User: The target is a bacterial cytidine deaminase.

Target sequence: MNNAFVDIQKSWDLACSARKNSYSPYSRFAVGAALTLRTGGTVTGCNVENASYGGTVCAERTAVFAAVAQGYRDFEHLVVVTETTPASPPCAFCLGVLAEFCPPDFPIYLANLKGIEKSFTLGELLPHPFQLAKNSTLL

Starting binder: NSEAARRKKLRMMYKKIEAQRDKAKASGSPMDRAQLISMITFARRYARRNGFADDEREFYRMYDDLRN

The predicted pose of the binder on its target:
């Protein structure tokens, strides 16, 4: 436990470790993710590719799916690690899955193997998420 | 869970953010700067969840200054 109420270094370290488990033989683009729970723990993920690419699951989604499967629904922040500079934001599918559980102020940190490079909120990356009941305006 | 307890926690957050700002300025470290941004963002979300509107606005100003 750190002396600050947030420990981004720990999240970055965990995302880097998770990246090493990537199954990315087709793109050769390994991604790791660390999803910090409201309760202070962390659930990690890495990308898992499929030959058709349609079955590919990104690191962000593997972390969210694993967290939900373990009974967690409340998240504090996400760190995503790629090898490249500049770091790429999550794809539309990953942002859509995050938006199911996370409010617009949810912070996403984009990193490489040297450290955190950029930060965004979910709302900055996906200002108009698909929703059926809660925030849509009926015309 | 009292408002006094939540206000005390918020005051602690301001103090820790101030210390981290000094650390990041002294080190010039990108990771120390990322830690500072993450602490401000956490504090802003805490203020929002607790209805501390003035503090939410102040943390946004701090965040915005670092982003620009």
């Amino acid at each position: 436990m750190n002396n600050a109420f947030v420990d981004i270094q720990k999240s970055w370290d965990l995302a880097c470790s998770a990246r090493k488990n990537s199954y990315s033989p087709y793109s050769r683009f390994a991604v790791g993710a660390a999803l910090t729970l409201r309760t202070g723990g962390t659930v990690t993920g890495c990308n898992v590719e499929n030959a058709s690419y349609g079955g590919t699951v990104c690191a962000e989604r593997t972390a969210v799916f694993a967290a939900v499967a373990q009974g967690y629904r409340d998240f504090e922040h996400l760190v995503v690690v790629t090898e490249t500079t500049p770091a790429s934001p999550p794809c539309a599918f990953c942002l859509g899955v995050l938006a199911e559980f996370c409010p617009p102020d949810f912070p996403i940190y984009l990193a490489n193997l040297k450290g955190i490079e950029k930060s965004f909120t979910l709302g900055e990356l996906l200002p108009h998420p698909f929703q059926l009941a809660k925030n849509s305006t009926l015309l | 869970n009292s408002e006094a307890a939540r206000r005390k926690k918020l005051r602690m957050m301001y103090k820790k953010i101030e210390a981290q700002r000094d650390k990041a300025k002294a080190s010039g470290s990108p990771m120390d700067r990322a830690q500072l941004i993450s602490m401000i963002t956490f504090a802003r979300r805490y203020a929002r969840r607790n209805g501390f509107a003035d503090d939410e606005r102040e943390f946004y100003r701090m965040y915005d200054d670092l982003r620009n």

Model: All structures and binding outcomes here are computed predictions, not measurements.

User: What happens with glutamine 35 to arginine and phenylalanine 42 to glutamate, in the binder's second helix?

Model: This variant ranks far worse, with no reliable pose. In the parent sequence, Gln35 hydrogen-bonds to the target's backbone at Val6 and Ile8, while Phe42 rests against target Phe5, Val6 and Glu76. Either replacement could be responsible.

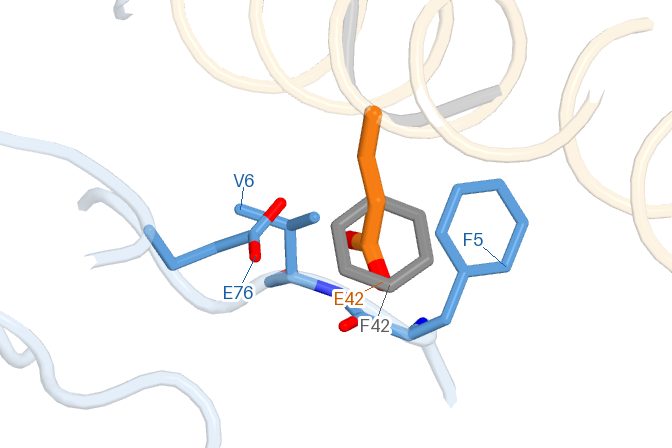
Phenylalanine 42 to glutamate, overlaid on the parent pose, with the old side chain gray, the new orange, and target Phe5, Val6 and Glu76 blue. Each close-up shows one of several predicted models, with close polar atoms joined by dashes; the description keeps to bonds found in a majority of the models.

User: And threonine 41 to valine with phenylalanine 42 to lysine?

Model: The calculation strongly disfavors it and cannot place it confidently. Valine removes a hydroxyl beside target Pro107, and lysine removes the ring against target Phe5.

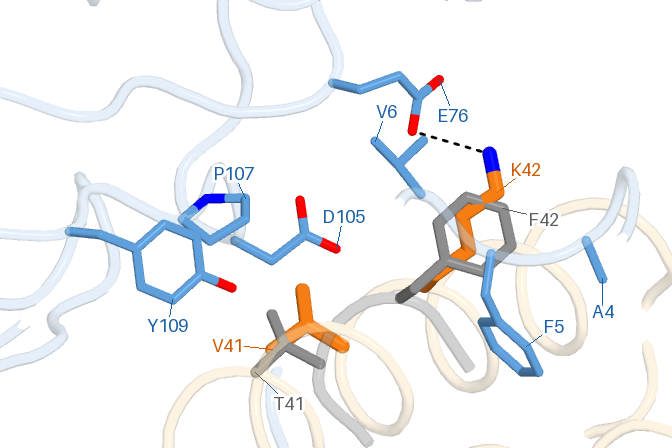
Both replacements near target Phe5, Glu76 and Pro107.

User: What about alanine 34 to phenylalanine and serine 38 to methionine?

Model: It ranks far worse, and its placement is uncertain. Binder Ala34 touches target Ile116, and Ser38 lies against target Ile8 and Tyr109. Larger side chains may not fit there.

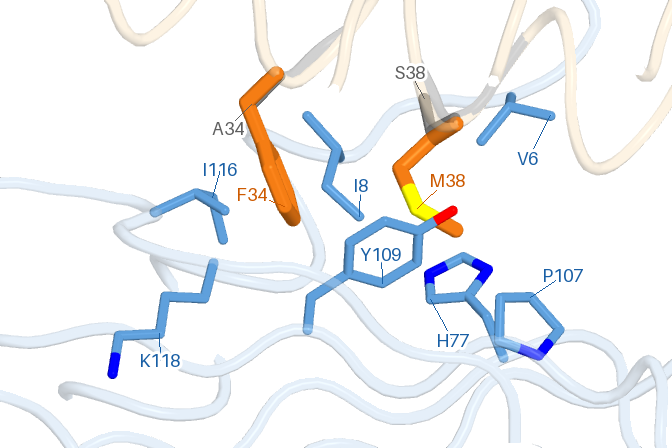
Both replacements overlaid on the parent pose, near target Ile8, Tyr109 and Ile116.

User: Glutamine 35 to glutamate, isoleucine 37 to valine, serine 38 to glycine and arginine 48 to lysine?

Model: These are heavily disfavored, leaving no dependable pose. Glutamate lacks the amide hydrogens Gln35 can donate to the target's backbone, and glycine can weaken a helix. Binder Ile37 only grazed the target, and lysine keeps the charge that paired Arg48 with target Asp105.

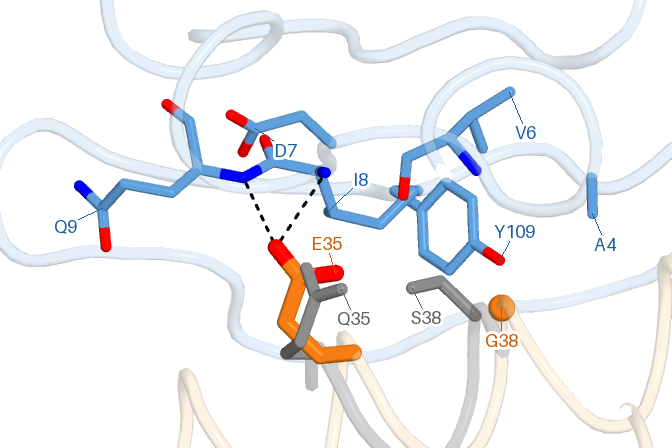
Glutamine 35 to glutamate and serine 38 to glycine near target Val6, Ile8 and Tyr109.

User: Alanine 34 to phenylalanine, threonine 41 to phenylalanine, phenylalanine 42 to lysine and arginine 48 to asparagine?

Model: The variant ranks far worse, without a settled pose. The new rings may crowd target Ile116 and Pro107, and asparagine cannot form a salt bridge with target Asp105.

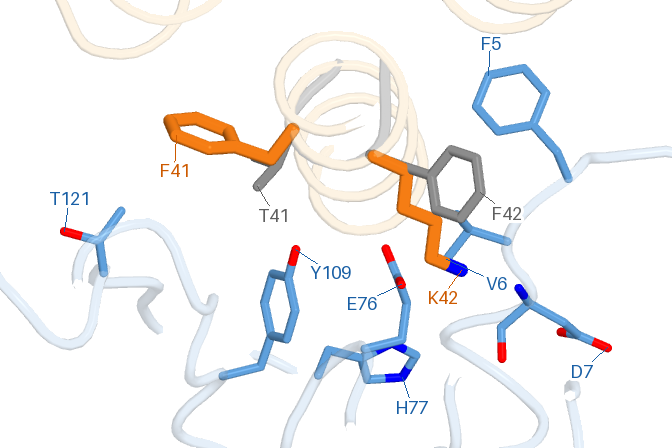
Phenylalanine 42 to lysine and threonine 41 to phenylalanine, overlaid on the parent pose near target Phe5, Glu76 and Tyr109.

User: How does phenylalanine 42 to lysine fare alone?

Model: It ranks worse. Lysine touches target Ala4 and Phe5 but loses Val6 and Glu76, suggesting that in this parent sequence it fills the site less well than the ring.

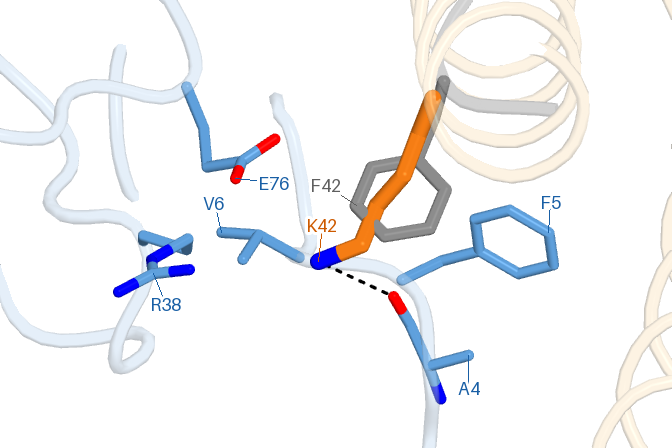
Phenylalanine 42 to lysine near target Ala4, Phe5 and Glu76.

User: Lysine 16 to alanine in the first helix, with methionine 31 to aspartate, serine 38 to alanine and phenylalanine 42 to glutamate in the second?

Model: The calculation disfavors this variant. The pose shifts, Ala16 loses the hydrogen bond to target Asn3, and short, charged Asp31 gives up methionine's hydrophobic contacts with target Trp12 and Ile116. Ala38 keeps its neighbors, while Glu42 bonds to the backbone of target Val6.

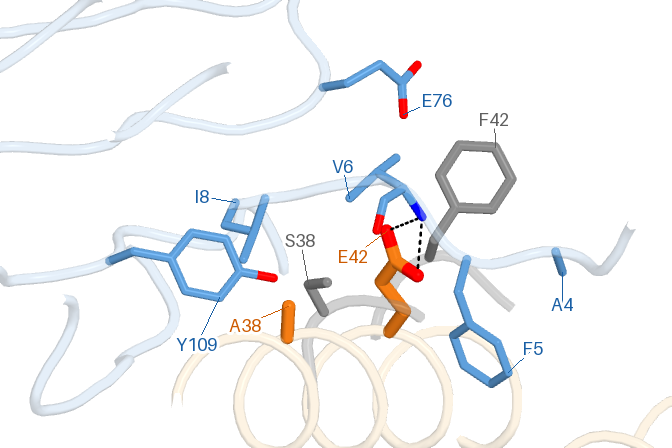
Phenylalanine 42 to glutamate and serine 38 to alanine near target Val6, Ile8 and Tyr109.

User: Tyrosine 14 to lysine, threonine 41 to serine, phenylalanine 42 to arginine and arginine 48 to glutamate?

Model: It ranks about the same, so the parent sequence stays. Binder Arg42 forms a salt bridge with target Glu76, perhaps offsetting those that Arg45 and position 48 lose with target Asp105. Ser41 still touches target Pro107, and position 14 makes no lasting contact.

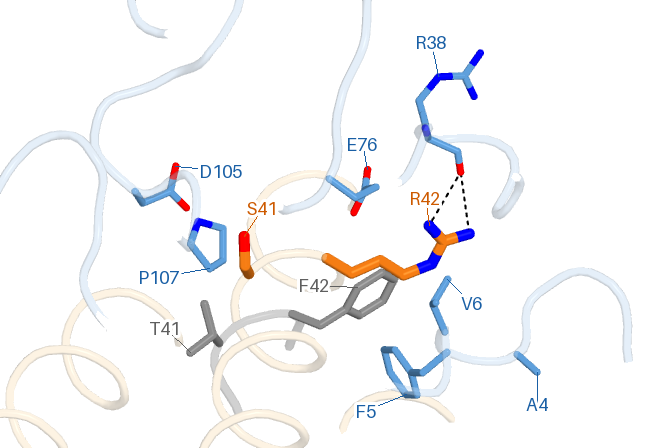
Phenylalanine 42 to arginine and threonine 41 to serine near target Glu76 and Pro107.

User: Methionine 31 to glutamate, isoleucine 37 to methionine, serine 38 to phenylalanine and methionine 39 to phenylalanine?

Model: This ranks far worse, and no convincing pose emerges. Possible causes include charge beside target Trp12 and Ile116, and extra bulk against target Tyr109 and Phe5.

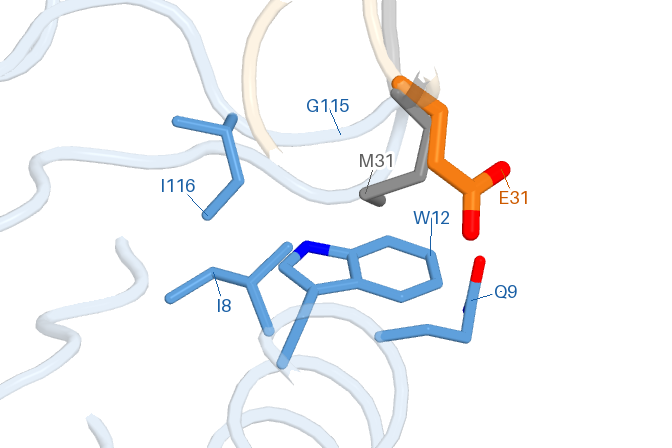
Methionine 31 to glutamate, overlaid on the parent pose near target Trp12 and Ile116.

User: Lysine 16 to leucine, glutamine 35 to alanine, methionine 39 to proline and, in the third helix, tyrosine 63 to glycine?

Model: The calculation strongly disfavors them, leaving the pose unresolved. Leucine and alanine cannot reproduce the side-chain hydrogen bonds to the target's backbone, and proline may kink the helix beside target Phe5.

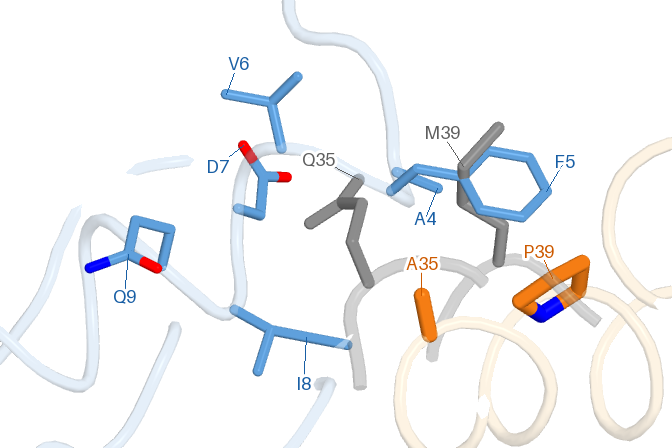
Glutamine 35 to alanine and methionine 39 to proline near target Phe5, Val6 and Ile8.

User: What about arginine 49 to glutamate, in the second helix?

Model: It ranks better and becomes the parent sequence. Binder Arg49 sat close to target Arg38, another positive charge, whereas glutamate forms a salt bridge with it. Turning repulsion into attraction probably explains the gain, although binder Arg45 loses hold of target Asp105.

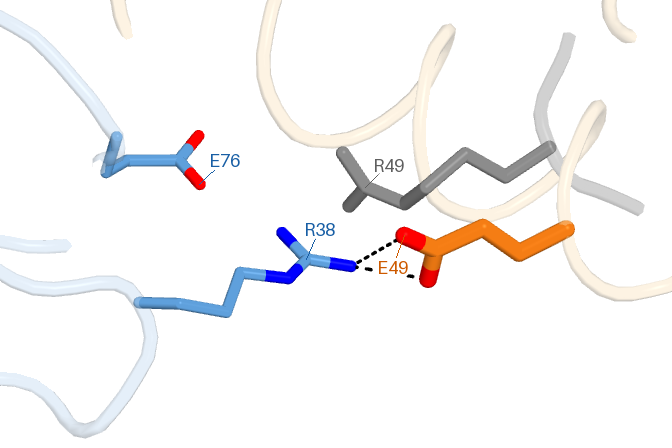
Arginine 49 to glutamate near target Arg38 and Glu76.

User: Glutamine 35 to glutamate, isoleucine 37 to alanine, methionine 39 to arginine and phenylalanine 42 to asparagine?

Model: The variant ranks far worse and has no trustworthy pose. Besides altering Gln35, it trims a side chain now touching target Tyr109 and puts polar groups around target Phe5.

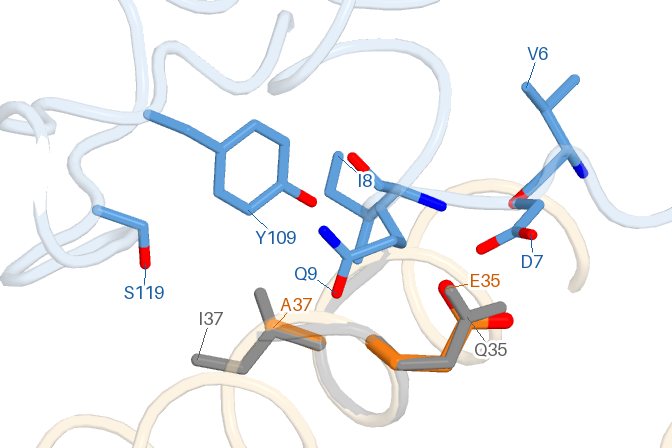
Glutamine 35 to glutamate and isoleucine 37 to alanine, overlaid on the parent pose near target Ile8 and Tyr109.

User: Threonine 41 to serine with arginine 67 to lysine, in the third helix?

Model: The calculation favors this pair, and both carry forward. Serine keeps the contact with target Pro107, while lysine trades a salt bridge with target Glu124 for a hydrogen bond to the backbone of target Ser119. These contacts don't clearly explain the gain.

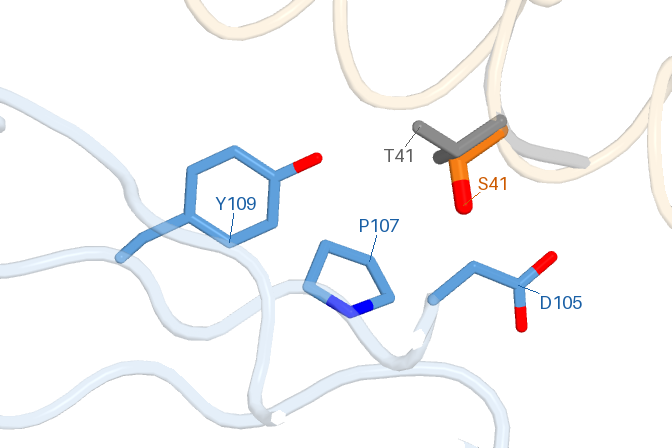
Threonine 41 to serine near target Pro107 and Tyr109.

User: Serine 38 to leucine and glutamate 49 to glutamine?

Model: It ranks far worse. Leucine reaches target Ile8 and His77 but no longer packs against Tyr109, and glutamine reduces the salt bridge with target Arg38 to a hydrogen bond. Either change may account for the drop.

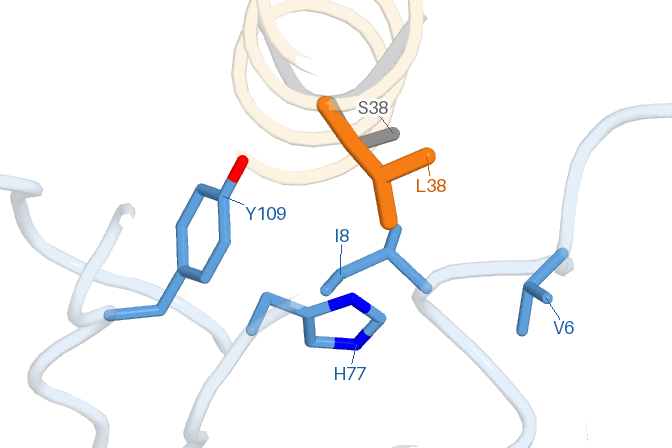
Serine 38 to leucine near target Ile8, His77 and Tyr109.

User: Lysine 16 to alanine, alanine 34 to glycine, arginine 45 to alanine and arginine 48 to threonine?

Model: These are strongly disfavored, with no credible pose. They shorten side chains against target Phe5 and Ile116, and remove the charges pairing binder Arg45 with target Asp74 and Arg48 with target Asp105.

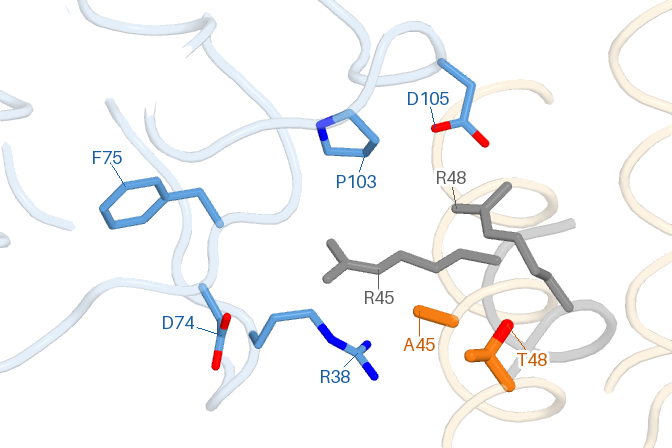
Arginine 45 to alanine and arginine 48 to threonine near target Asp74 and Asp105.

User: Lysine 9 to asparagine and methionine 12 to arginine in the first helix, with phenylalanine 42 to lysine and alanine 43 to serine?

Model: This variant ranks better and becomes the parent sequence. Binder Asn9 settles against target Asn3, and Arg12, where methionine made no lasting contact, bonds to that residue's backbone. Lys42 hydrogen-bonds to the backbone of target Asn2 and Ala4 and pairs with Glu76, while Ser43 grazes target Phe5. Lys42 was disfavored alone earlier, so its value likely depends on its surroundings.

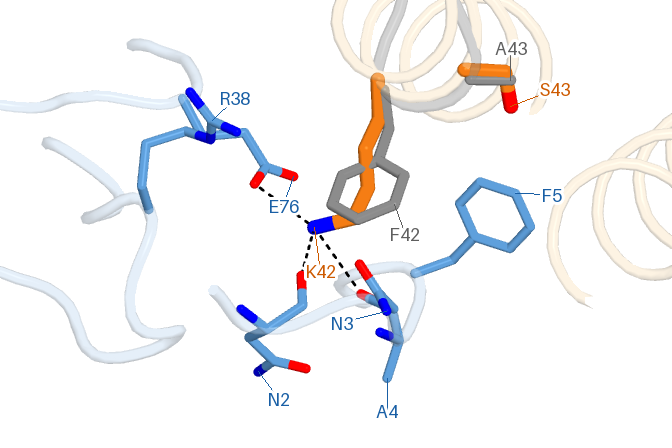
Phenylalanine 42 to lysine and alanine 43 to serine near target Asn2, Ala4, Phe5 and Glu76.

User: Proline 30 to serine, arginine 45 to asparagine, glutamate 49 to aspartate and tyrosine 63 to histidine?

Model: The ranking is essentially unchanged, so none carries forward. Binder Ser30 bonds to target Ile116's backbone, Asn45 trades the salt bridge with target Asp74 for a hydrogen bond to Glu76, and Asp49 still pairs with target Arg38. His63 loses target Glu124, and Lys42 loses its salt bridge. Gains and losses may cancel.

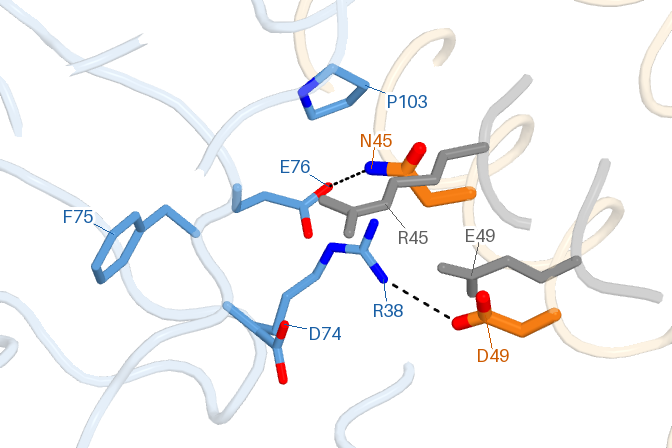
Arginine 45 to asparagine and glutamate 49 to aspartate near target Arg38, Asp74 and Glu76.

User: Which design comes out best, and what does this target want?

Model: The current parent sequence ranks far better than the start, with a confidently predicted interface: NSEAARRKNLRRMYKKIEAQRDKAKASGSPMDRAQLISMISKSRRYARENGFADDEREFYRMYDDLKN

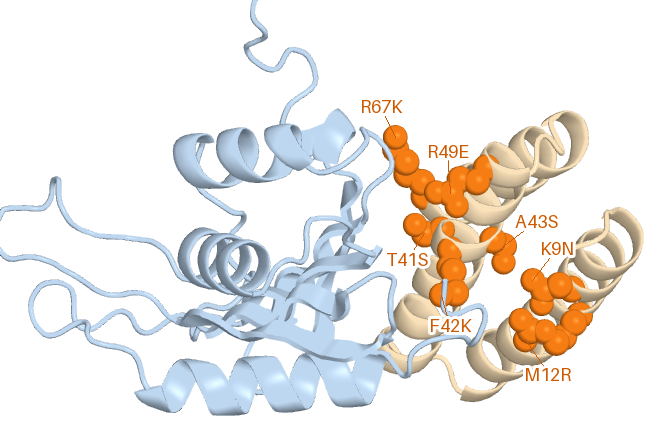
The final complex, with the target pale blue, the binder pale orange and side chains that differ from the start as orange spheres.

The predictions favor a second helix with hydrophobic side chains at 31 and 39, against target Trp12, Ile116 and Phe5, and glutamine at 35 for the target's backbone. Small residues seem to suit 34, 38 and 41, facing target Ile116, Tyr109 and Pro107. Most of this is inferred from combined replacements.

The clearest preference is a negative charge at 49, opposite target Arg38. Binder Arg45, Arg48 and Lys67 pair with target Asp74, Asp105 and Glu124, though some variants tolerate losing these bridges. Lysine at 42 is favored in the company of Asn9, Arg12 and Ser43, around the target's N-terminal loop.

The predictions argue against bulk at 34 or 38, acidic residues at 31, replacing Gln35, and a positive charge at 49.